# Binder design against a Panacea domain-containing protein

A phenylalanine with a proline just before it is the most distinctive feature of this site, offering a binder a flat aromatic face. It belongs to a Panacea domain-containing protein from Eggerthellaceae.

Target sequence: MRKRGLSRVDYAVVRLNVLDEIAKEKTLDTGMRAFDSDRMRETVVYLARHVRDLYRTKLNKVLFYLDFAAYRDSGEGFTGLRYAKAPFGPVPDRFELLVAGLVDDEALALREQGDGQVIVAGRAEDPTCFSASDLSLLDAVCSFANGFASTSALSEFSHGERGWRETEVGGIISYGYAAHLLWAS

Starting binder, a 70-residue minibinder: RESLDELMERLVREEFAGYDLRSEEFWTFYRFMFSQFKGPFQKLYDRGDERGFRSLLRFFLEKFERFLRQ

This is the structural model for those sequences.
């Protein structure tokens, strides 16, 4: 067994600690939306049901484009997530711990595929979570993501983003950069 | 007494002894990944929650290794 993994009890302990640490303030770093863990969970479940081959690395970019397009279009992000500049692209702040919590919650599962892990929906999303305009944007970002031939192609596209280029590694990417977003949804 | 940061660096040096630990790139990647986990580690460390700490450590080391292979 390559993975040592965490037990269900261990994941619950990790999730509780992580959720207590996530900032709930509305700032430009959160797209002027307080982080909403229920909405984030249902968002990821929706994406896992509608984006082909949703590798963890693809999910990072899809969430980034969803949140930044929402902010560009309405002045408010979609989930309230902050995004850090990782060496390989934008990543939701504390992403690995958030995903671990969703796996523990059985909202998601992880499947080994190729040399990576694919996110699989554990269930359907709560349909009462999303307005018609929410669903319109969710469908648009899924179509955008599914239009790329590979996760590598989407990652390369994201390297053109001014927000990522101009932020120091480990720094939080300002939603102010949404004005320059390369995806014109 | 050993701080969390000192403990974690020591554990990472032991686990990843086969990597080039003189590499600034290795330590840049480490600092990024640890920054994503530090809050929960610090809470468990301060509480003396050894089971919780070891569980989070196994998870962190797995994710850091995957991150290094990207």
């Amino acid at each position: 067994m390559r993975k040592r993994g965490l037990s269900r009890v261990d994941y619950a302990v990790v999730r509780l600690n992580v959720l207590d640490e996530i900032a709930k303030e509305k700032t430009l770093d959160t797209g002027m939306r307080a982080f909403d863990s229920d909405r984030m969970r249902e968002t990821v479940v929706y994406l896992a049901r509608h984006v082909r081959d949703l590798y963890r690395t693809k999910l990072n970019k899809v969430l980034f484009y969803l949140d930044f397009a929402a902010y560009r279009d309405s002045g408010e992000g979609f989930t309230g997530l902050r995004y850090a500049k990782a060496p390989f692209g934008p990543v939701p702040d504390r992403f690995e711990l958030l995903v671990a919590g969703l796996v523990d919650d059985e909202a998601l599962a992880l499947r080994e595929q190729g040399d990576g892990q694919v996110i699989v929906a554990g269930r359907a999303e709560d349909p009462t979570c999303f307005s018609a305009s929410d669903l319109s944007l969710l469908d648009a970002v899924c179509s955008f993501a599914n239009g790329f031939a590979s996760t590598s192609a989407l990652s390369e596209f994201s390297h053109g983003e001014r927000g990522w280029r101009e932020t120091e590694v480990g720094g939080i990417i300002s939603y102010g950069y949404a004005a320059h977003l390369l995806w014109a949804s | 007494r050993e701080s969390l940061d000192e403990l974690m660096e020591r554990l990472v040096r032991e686990e990843f002894a086969g990597y080039d630990l003189r590499s600034e790139e290795f330590w840049t990647f480490y600092r990024f990944m640890f920054s994503q986990f530090k809050g929960p580690f610090q809470k468990l460390y301060d509480r003396g929650d050894e089971r919780g700490f070891r569980s989070l450590l196994r998870f962190f080391l797995e994710k850091f290794e995957r991150f290094l292979r990207q």

That phenylalanine is the target's F88, and the proline is P87. In the starting model, F29 on the binder's helix 2 and F67 on its helix 3 both rest against the pair. Nearby on the target lie two acidic residues, D93 and E96, nonpolar L97, and basic R56. The binder's Q36 hydrogen-bonds to D93 and to the backbone of R94, while its F37 covers E96 and L97. Every structure and outcome here is computed, not measured: the verdicts on binding come from scoring the interfaces of predicted structures. Whether any of these designs binds in reality is unknown.

Trial 1. What does F67R, a replacement on the binder's helix 3, do to the starting design? Prediction: it is far inferior by the score, so the starting design remains the current lead. F67 lies against the target's P87 and F88; with R67 the model finds no dependable placement for the binder. A likely reason is that a charged, flexible chain is a poor substitute for an aromatic ring against a nonpolar patch.

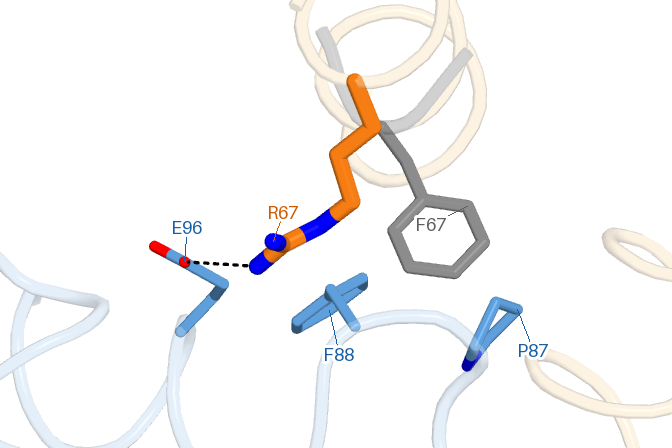
F67R, with the old side chain in gray, the new one in orange and the target's P87, F88 and E96 in blue. Here and below, any dashes link polar atoms that lie close in one sampled model; some don't hold up in repeat predictions, and the text doesn't count them.

Trial 2. What follows from K63R, one helical turn before F67 on the binder? Prediction: the replacement strengthens binding, and R63 is carried forward in the current lead. K63 touches the target's E96 and sits near R56, which has the same charge. R63 keeps that awkward neighbor but touches it as well, and forms a salt bridge with E96. Elsewhere, the binder's K43 loses its contacts with the target's N17. The new charge pairing probably outweighs that loss.

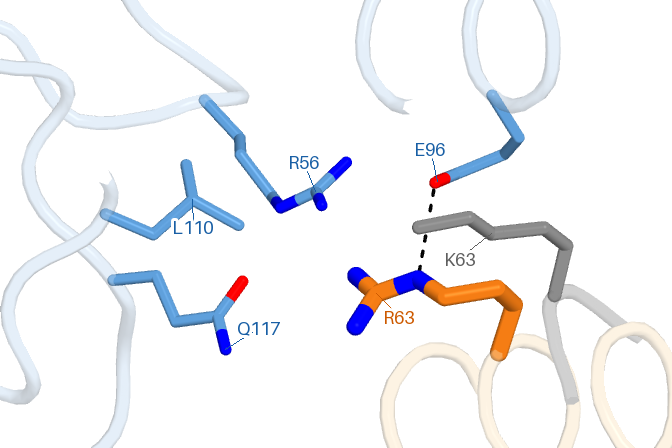
K63R beside the target's R56, E96, L110 and Q117.

Trial 3. Can a large aromatic side chain serve at binder position 36, on helix 2, through Q36W? Prediction: predicted affinity falls sharply, and the current lead stays. Q36 hydrogen-bonds to the target's D93 and to the backbone of R94. With W36 no reliable pose emerges. Presumably a bulky, mostly nonpolar side chain cannot stand in for a smaller polar one here.

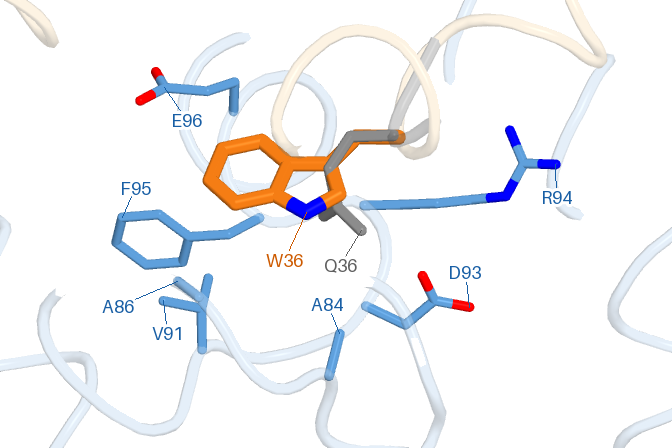
Q36W laid onto the earlier design's pose, with the target's A84, A86, V91, D93, R94, F95 and E96.

Trial 4. Does D49N, which removes a negative charge from a binder loop, matter? Prediction: the score hardly moves, and the current lead is kept. Neither D49 nor N49 holds a lasting contact with the target. The one change noted is elsewhere, where the binder's L44 now meets the target's V13. A replacement away from the contact surface would be expected to have little effect.

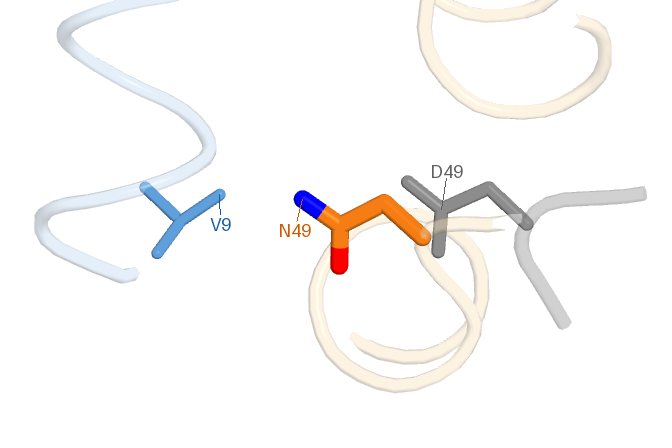
D49N, with the target's V9.

Trial 5. What about E62Q, another loss of negative charge, this time on the binder's helix 3? Prediction: binding is about level with the current lead, which stays in place. Position 62 has no lasting target contact before or after. The binder's R66 gains a hydrogen bond to the backbone of the target's D115, but the score does not reflect any clear benefit.

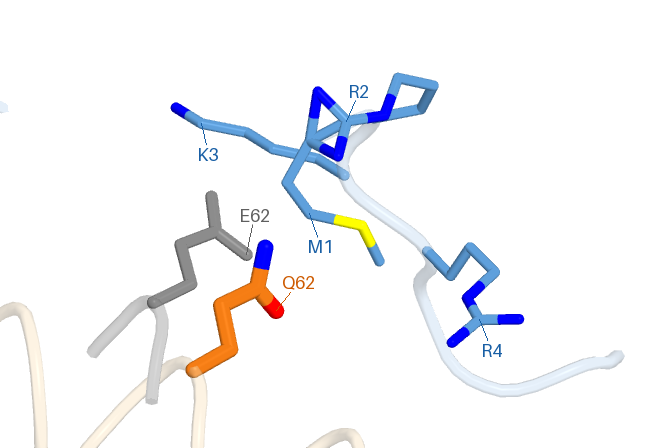
E62Q, with the target's M1, R2, K3 and R4.

Trial 6. How does the pair R22E + L56F, one in a loop and one on helix 3 of the binder, perform? Prediction: a loss, so neither replacement is kept. Position 22 touches nothing on the target in either version. L56 only grazes the target's L97, whereas F56 reaches both V14 and L97. The binder also moves: its F32 gives up K85 and V169 for A84, its F59 leaves E96, and its L44 gains V13. The disturbed contacts may cost more than F56 adds, but the pair does not show which replacement is responsible.

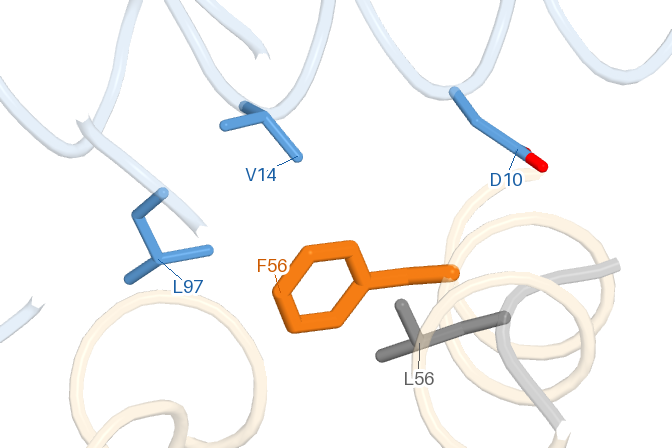
L56F, with the target's D10, V14 and L97.

Trial 7. If tryptophan is too unlike glutamine, does the similarly sized Q36E fare better at binder position 36? Prediction: no, this is a large predicted loss, and Q36 stays in the current lead. The hydrogen bonds to the target's D93 and to the backbone of R94 are replaced by no trustworthy pose at all. The likely problem is charge, since E36 would bring a second negative group up to D93.

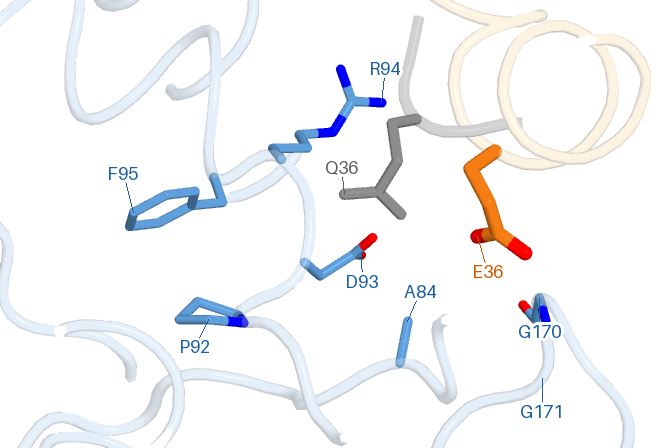
Q36E laid onto the earlier design's pose, with the target's A84, P92, D93, R94, F95, G170 and G171.

Trial 8. Is any large nonpolar side chain enough at binder position 32, on helix 2, as F32L asks? Prediction: the replacement is far inferior by the score, and the current lead holds. F32 touches the target's K85, A86, P87, V169 and G170, a broad set for one residue. With L32 the model no longer commits to a binding mode. Leucine is nonpolar too, so the smaller, non-aromatic shape is the probable weakness.

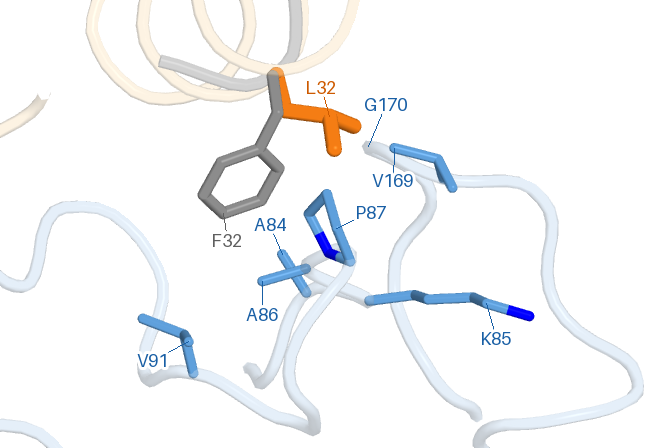
F32L laid onto the earlier design's pose, with the target's A84, K85, A86, P87, V91, V169 and G170.

Trial 9. What does G52W + R63H, two replacements on the binder's helix 3, bring? Prediction: the pair weakens binding, and both are dropped. W52 gains contact with the target's D10 and V13, where G52 had none. H63 touches L6 and E96 and hydrogen-bonds to E96, but the salt bridge of R63 is gone. The contacts do not plainly account for the loss, and the two replacements cannot be separated.

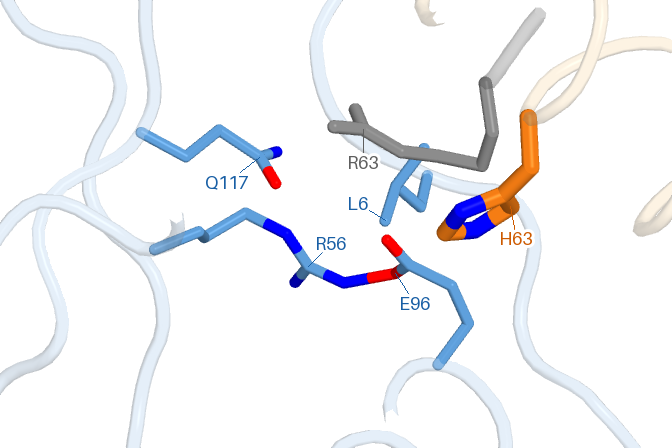
R63H, with the target's L6, R56, E96 and Q117.

Trial 10. Does L44M, a swap of one nonpolar side chain for another on the binder's helix 2, change much? Prediction: almost nothing changes by the score, and L44 is retained. L44 has no lasting target contact in the current lead, and M44 makes only light contact with the target's V13 and N17. The binder's F59 also gains L6. Similar polarity and modest contact fit the flat result.

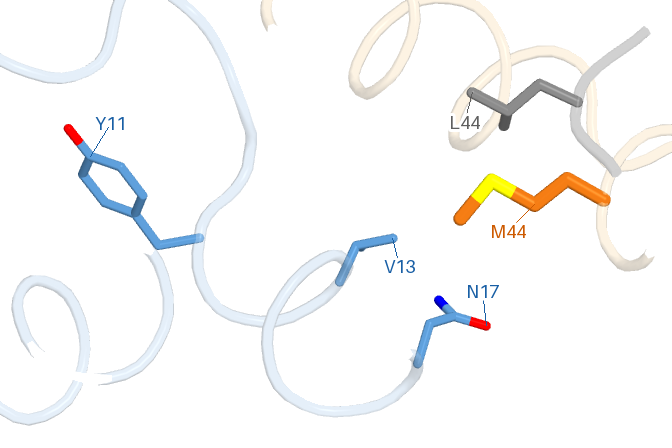
L44M, with the target's Y11, V13 and N17.

Trial 11. Can the binder's helix 2 accept more polar chemistry through M33N + F37K? Prediction: predicted affinity drops by a large margin, and the current lead is unchanged. M33 lightly meets the target's E96, while F37 covers E96 and L97. Neither new side chain is placed with any confidence. Both replacements trade nonpolar for polar, which probably strips away useful contact, though their shares of the loss remain unknown.

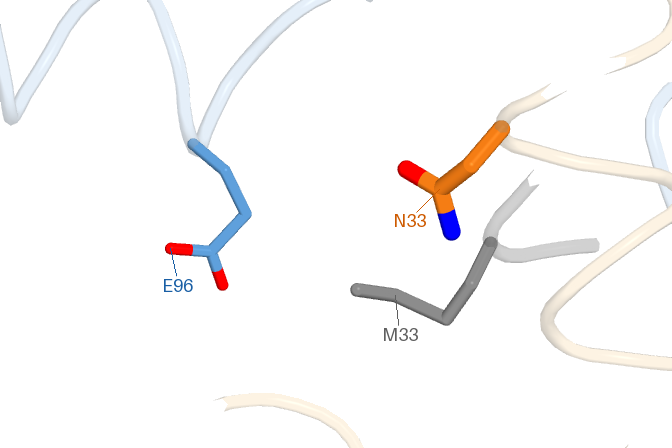
M33N laid onto the earlier design's pose, with the target's E96.

Trial 12. What happens with F29H + R63Q, one replacement on each of the binder's helices 2 and 3? Prediction: the design scores about the same as the current lead, which is kept. H29 still lies against the target's P87 and F88, as F29 does. Q63 just reaches R56 and E96, without the salt bridge of R63. The binder's L44 gains V13 and its Q70 gains T57. A loss at one position could be offset by a gain at the other, but this pair alone cannot tell.

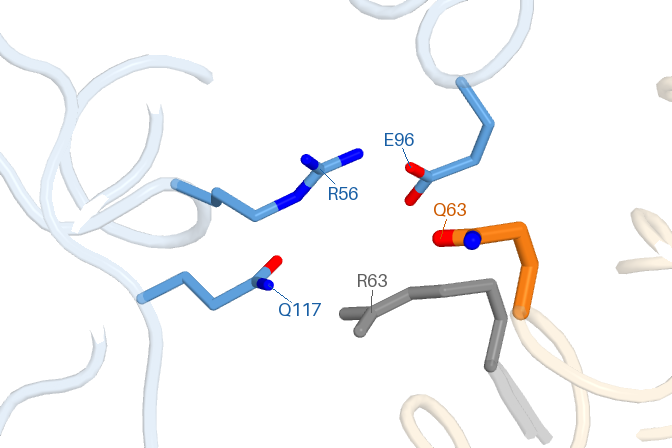
R63Q, with the target's R56, E96 and Q117.

Trial 13. How does F32T + R63E, again on the binder's helices 2 and 3, compare? Prediction: it is much the weaker design by the score, and the current lead stands. F32 gives up its broad contact with the target's K85, A86, P87, V169 and G170, and R63 its salt bridge with E96. No dependable pose replaces them. A small polar residue at 32 and a reversed charge at 63 are both plausible causes, not separated here.

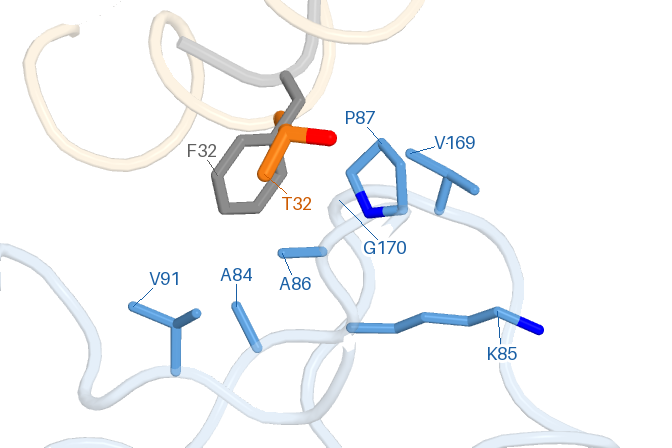
F32T laid onto the earlier design's pose, with the target's A84, K85, A86, P87, V91, V169 and G170.

Trial 14. Does shortening the side chain with L44V have any effect on the binder's helix 2? Prediction: there is no clear gain or loss, so L44 remains. V44 makes slight contact with the target's N17, and L44 has no lasting contact to lose. As with M44, a nonpolar replacement in a lightly used spot seems to matter little.

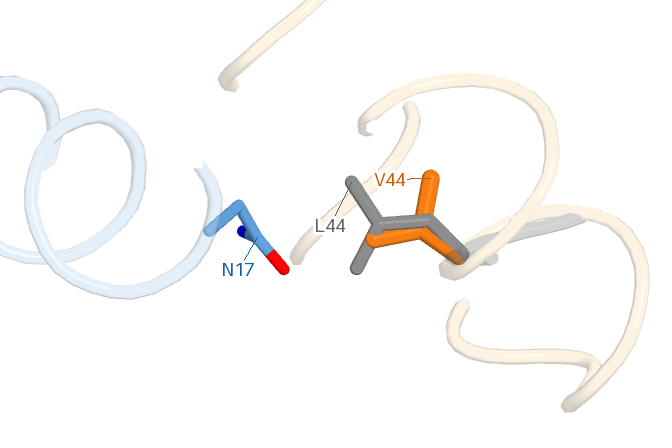
L44V, with the old binder laid onto the new pose and the target's N17.

Trial 15. What does R63E do when it is the only replacement? Prediction: it is inferior by the score, and R63 is kept. The binder takes up a different pose, in which E63 pairs with the target's R162, hydrogen-bonds to H180 and sits near E166, which shares its charge. In the original pose a negative side chain would face E96, a likely reason for the move. This loss is smaller than that of trial 13, which suggests that F32T adds harm of its own.

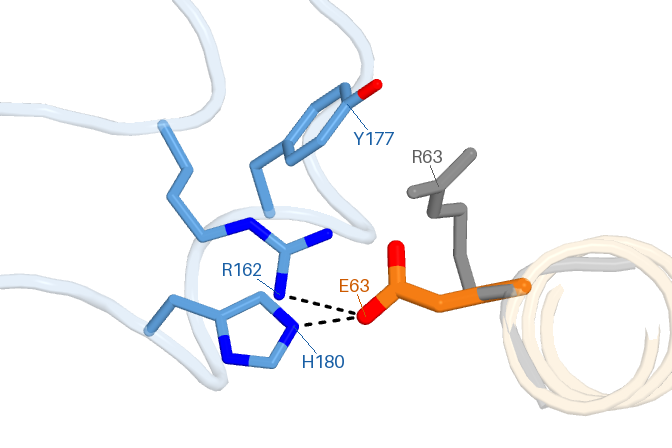
R63E, with the old binder laid onto the new pose and the target's R162, Y177 and H180.

Trial 16. With F29H + R63K, lysine returns to position 63 beside a histidine at 29; how does the binder score? Prediction: a gain, and both replacements enter the current lead. H29 keeps the contact with the target's P87 and F88. K63 touches E96, hydrogen-bonds to Q117 and still sits near R56. The binder's F59 gains L6, and its Q70 gains T57. Since the starting design also has K63, this design differs from it only by F29H, which is therefore favored in that setting. The unchanged contacts at 29 do not explain why. Beside H29, K63 also outscores the Q63 of trial 12.

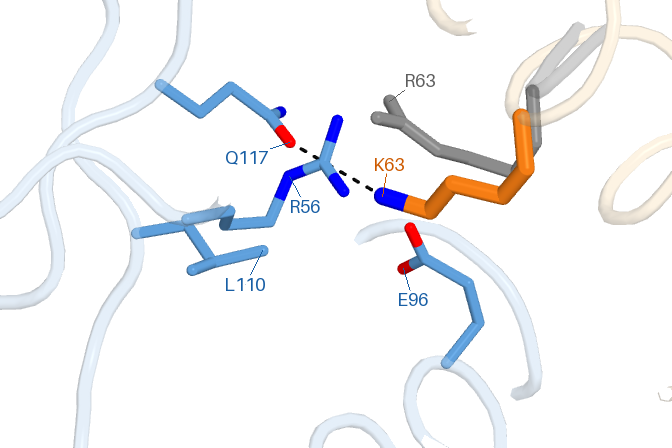
R63K, with the target's R56, E96, L110 and Q117.

Trial 17. Does T28L, a more nonpolar side chain on the binder's helix 2, help? Prediction: binding is weakened, and T28 stays. T28 only skims the target's V169, while L28 makes fuller contact with it. The added nonpolar contact would suggest the opposite result, so the contacts leave this loss unexplained.

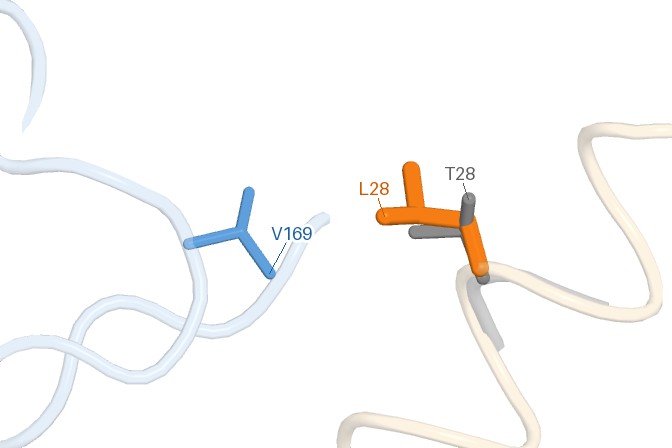
T28L, with the target's V169.

Trial 18. What does L56F do alone, in a binder that now carries H29 and K63? Prediction: this replacement is superior by the score, and F56 joins the current lead. L56 lightly touches the target's L97; F56 reaches V9, V14 and L97. The binder's K43 exchanges a salt bridge with D20 for one with E21 and gains L16, as does L44, while P40 loses N17. The larger aromatic side chain probably gains from its wider nonpolar contact. In trial 6 the same replacement came with R22E and in a different background, so the contrast cannot be pinned on either.

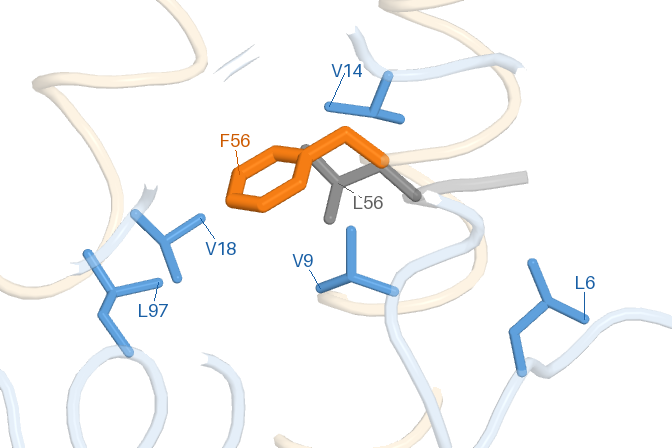
L56F, with the target's L6, V9, V14, V18 and L97.

The best design overall is the one from trial 18. It differs from the start by F29H and L56F, with K63 back in place, and its predicted gain over the start is large.

Final binder: RESLDELMERLVREEFAGYDLRSEEFWTHYRFMFSQFKGPFQKLYDRGDERGFRSFLRFFLEKFERFLRQ

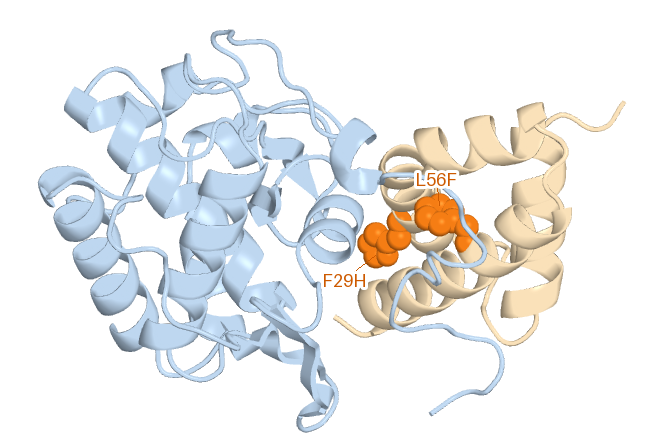
The whole final complex, with the target in pale blue, the binder in pale orange and the side chains that differ from the start as orange spheres.

What does this target want from a binder? The predictions favor aromatic side chains over its nonpolar patches. Binder F32 belongs against A86, P87, V169 and G170, where leucine fails and threonine, tested alongside R63E, fares no better. F67 suits P87 and F88, and arginine there is costly. At position 29, beside the same pair, histidine is favored over phenylalanine when K63 is present. F56 is favored over leucine near V9, V14 and L97 in the final background, though not when paired earlier with R22E. F37 covers E96 and L97, but its replacement was tried only together with M33N.

The polar positions are just as particular. Q36 should stay neutral and able to hydrogen-bond with D93 and the backbone of R94; both a bulky tryptophan and a negative glutamate are predicted to be very harmful. Position 63, facing E96, favors a positive side chain: arginine beats lysine beside F29, lysine beats glutamine beside H29, and glutamate is disfavored. Arginine beside H29 is untested. The binder's R66, which pairs with E112 in the final model, is also untested.

Positions 44, 49 and 62 tolerate the few replacements tried, so they offer freedom but little predicted gain. The things to avoid are negative charge facing D93 or E96, loss of the aromatic ring at 32 or 67, and the assumption that more contact is always better: T28L adds contact and still scores worse.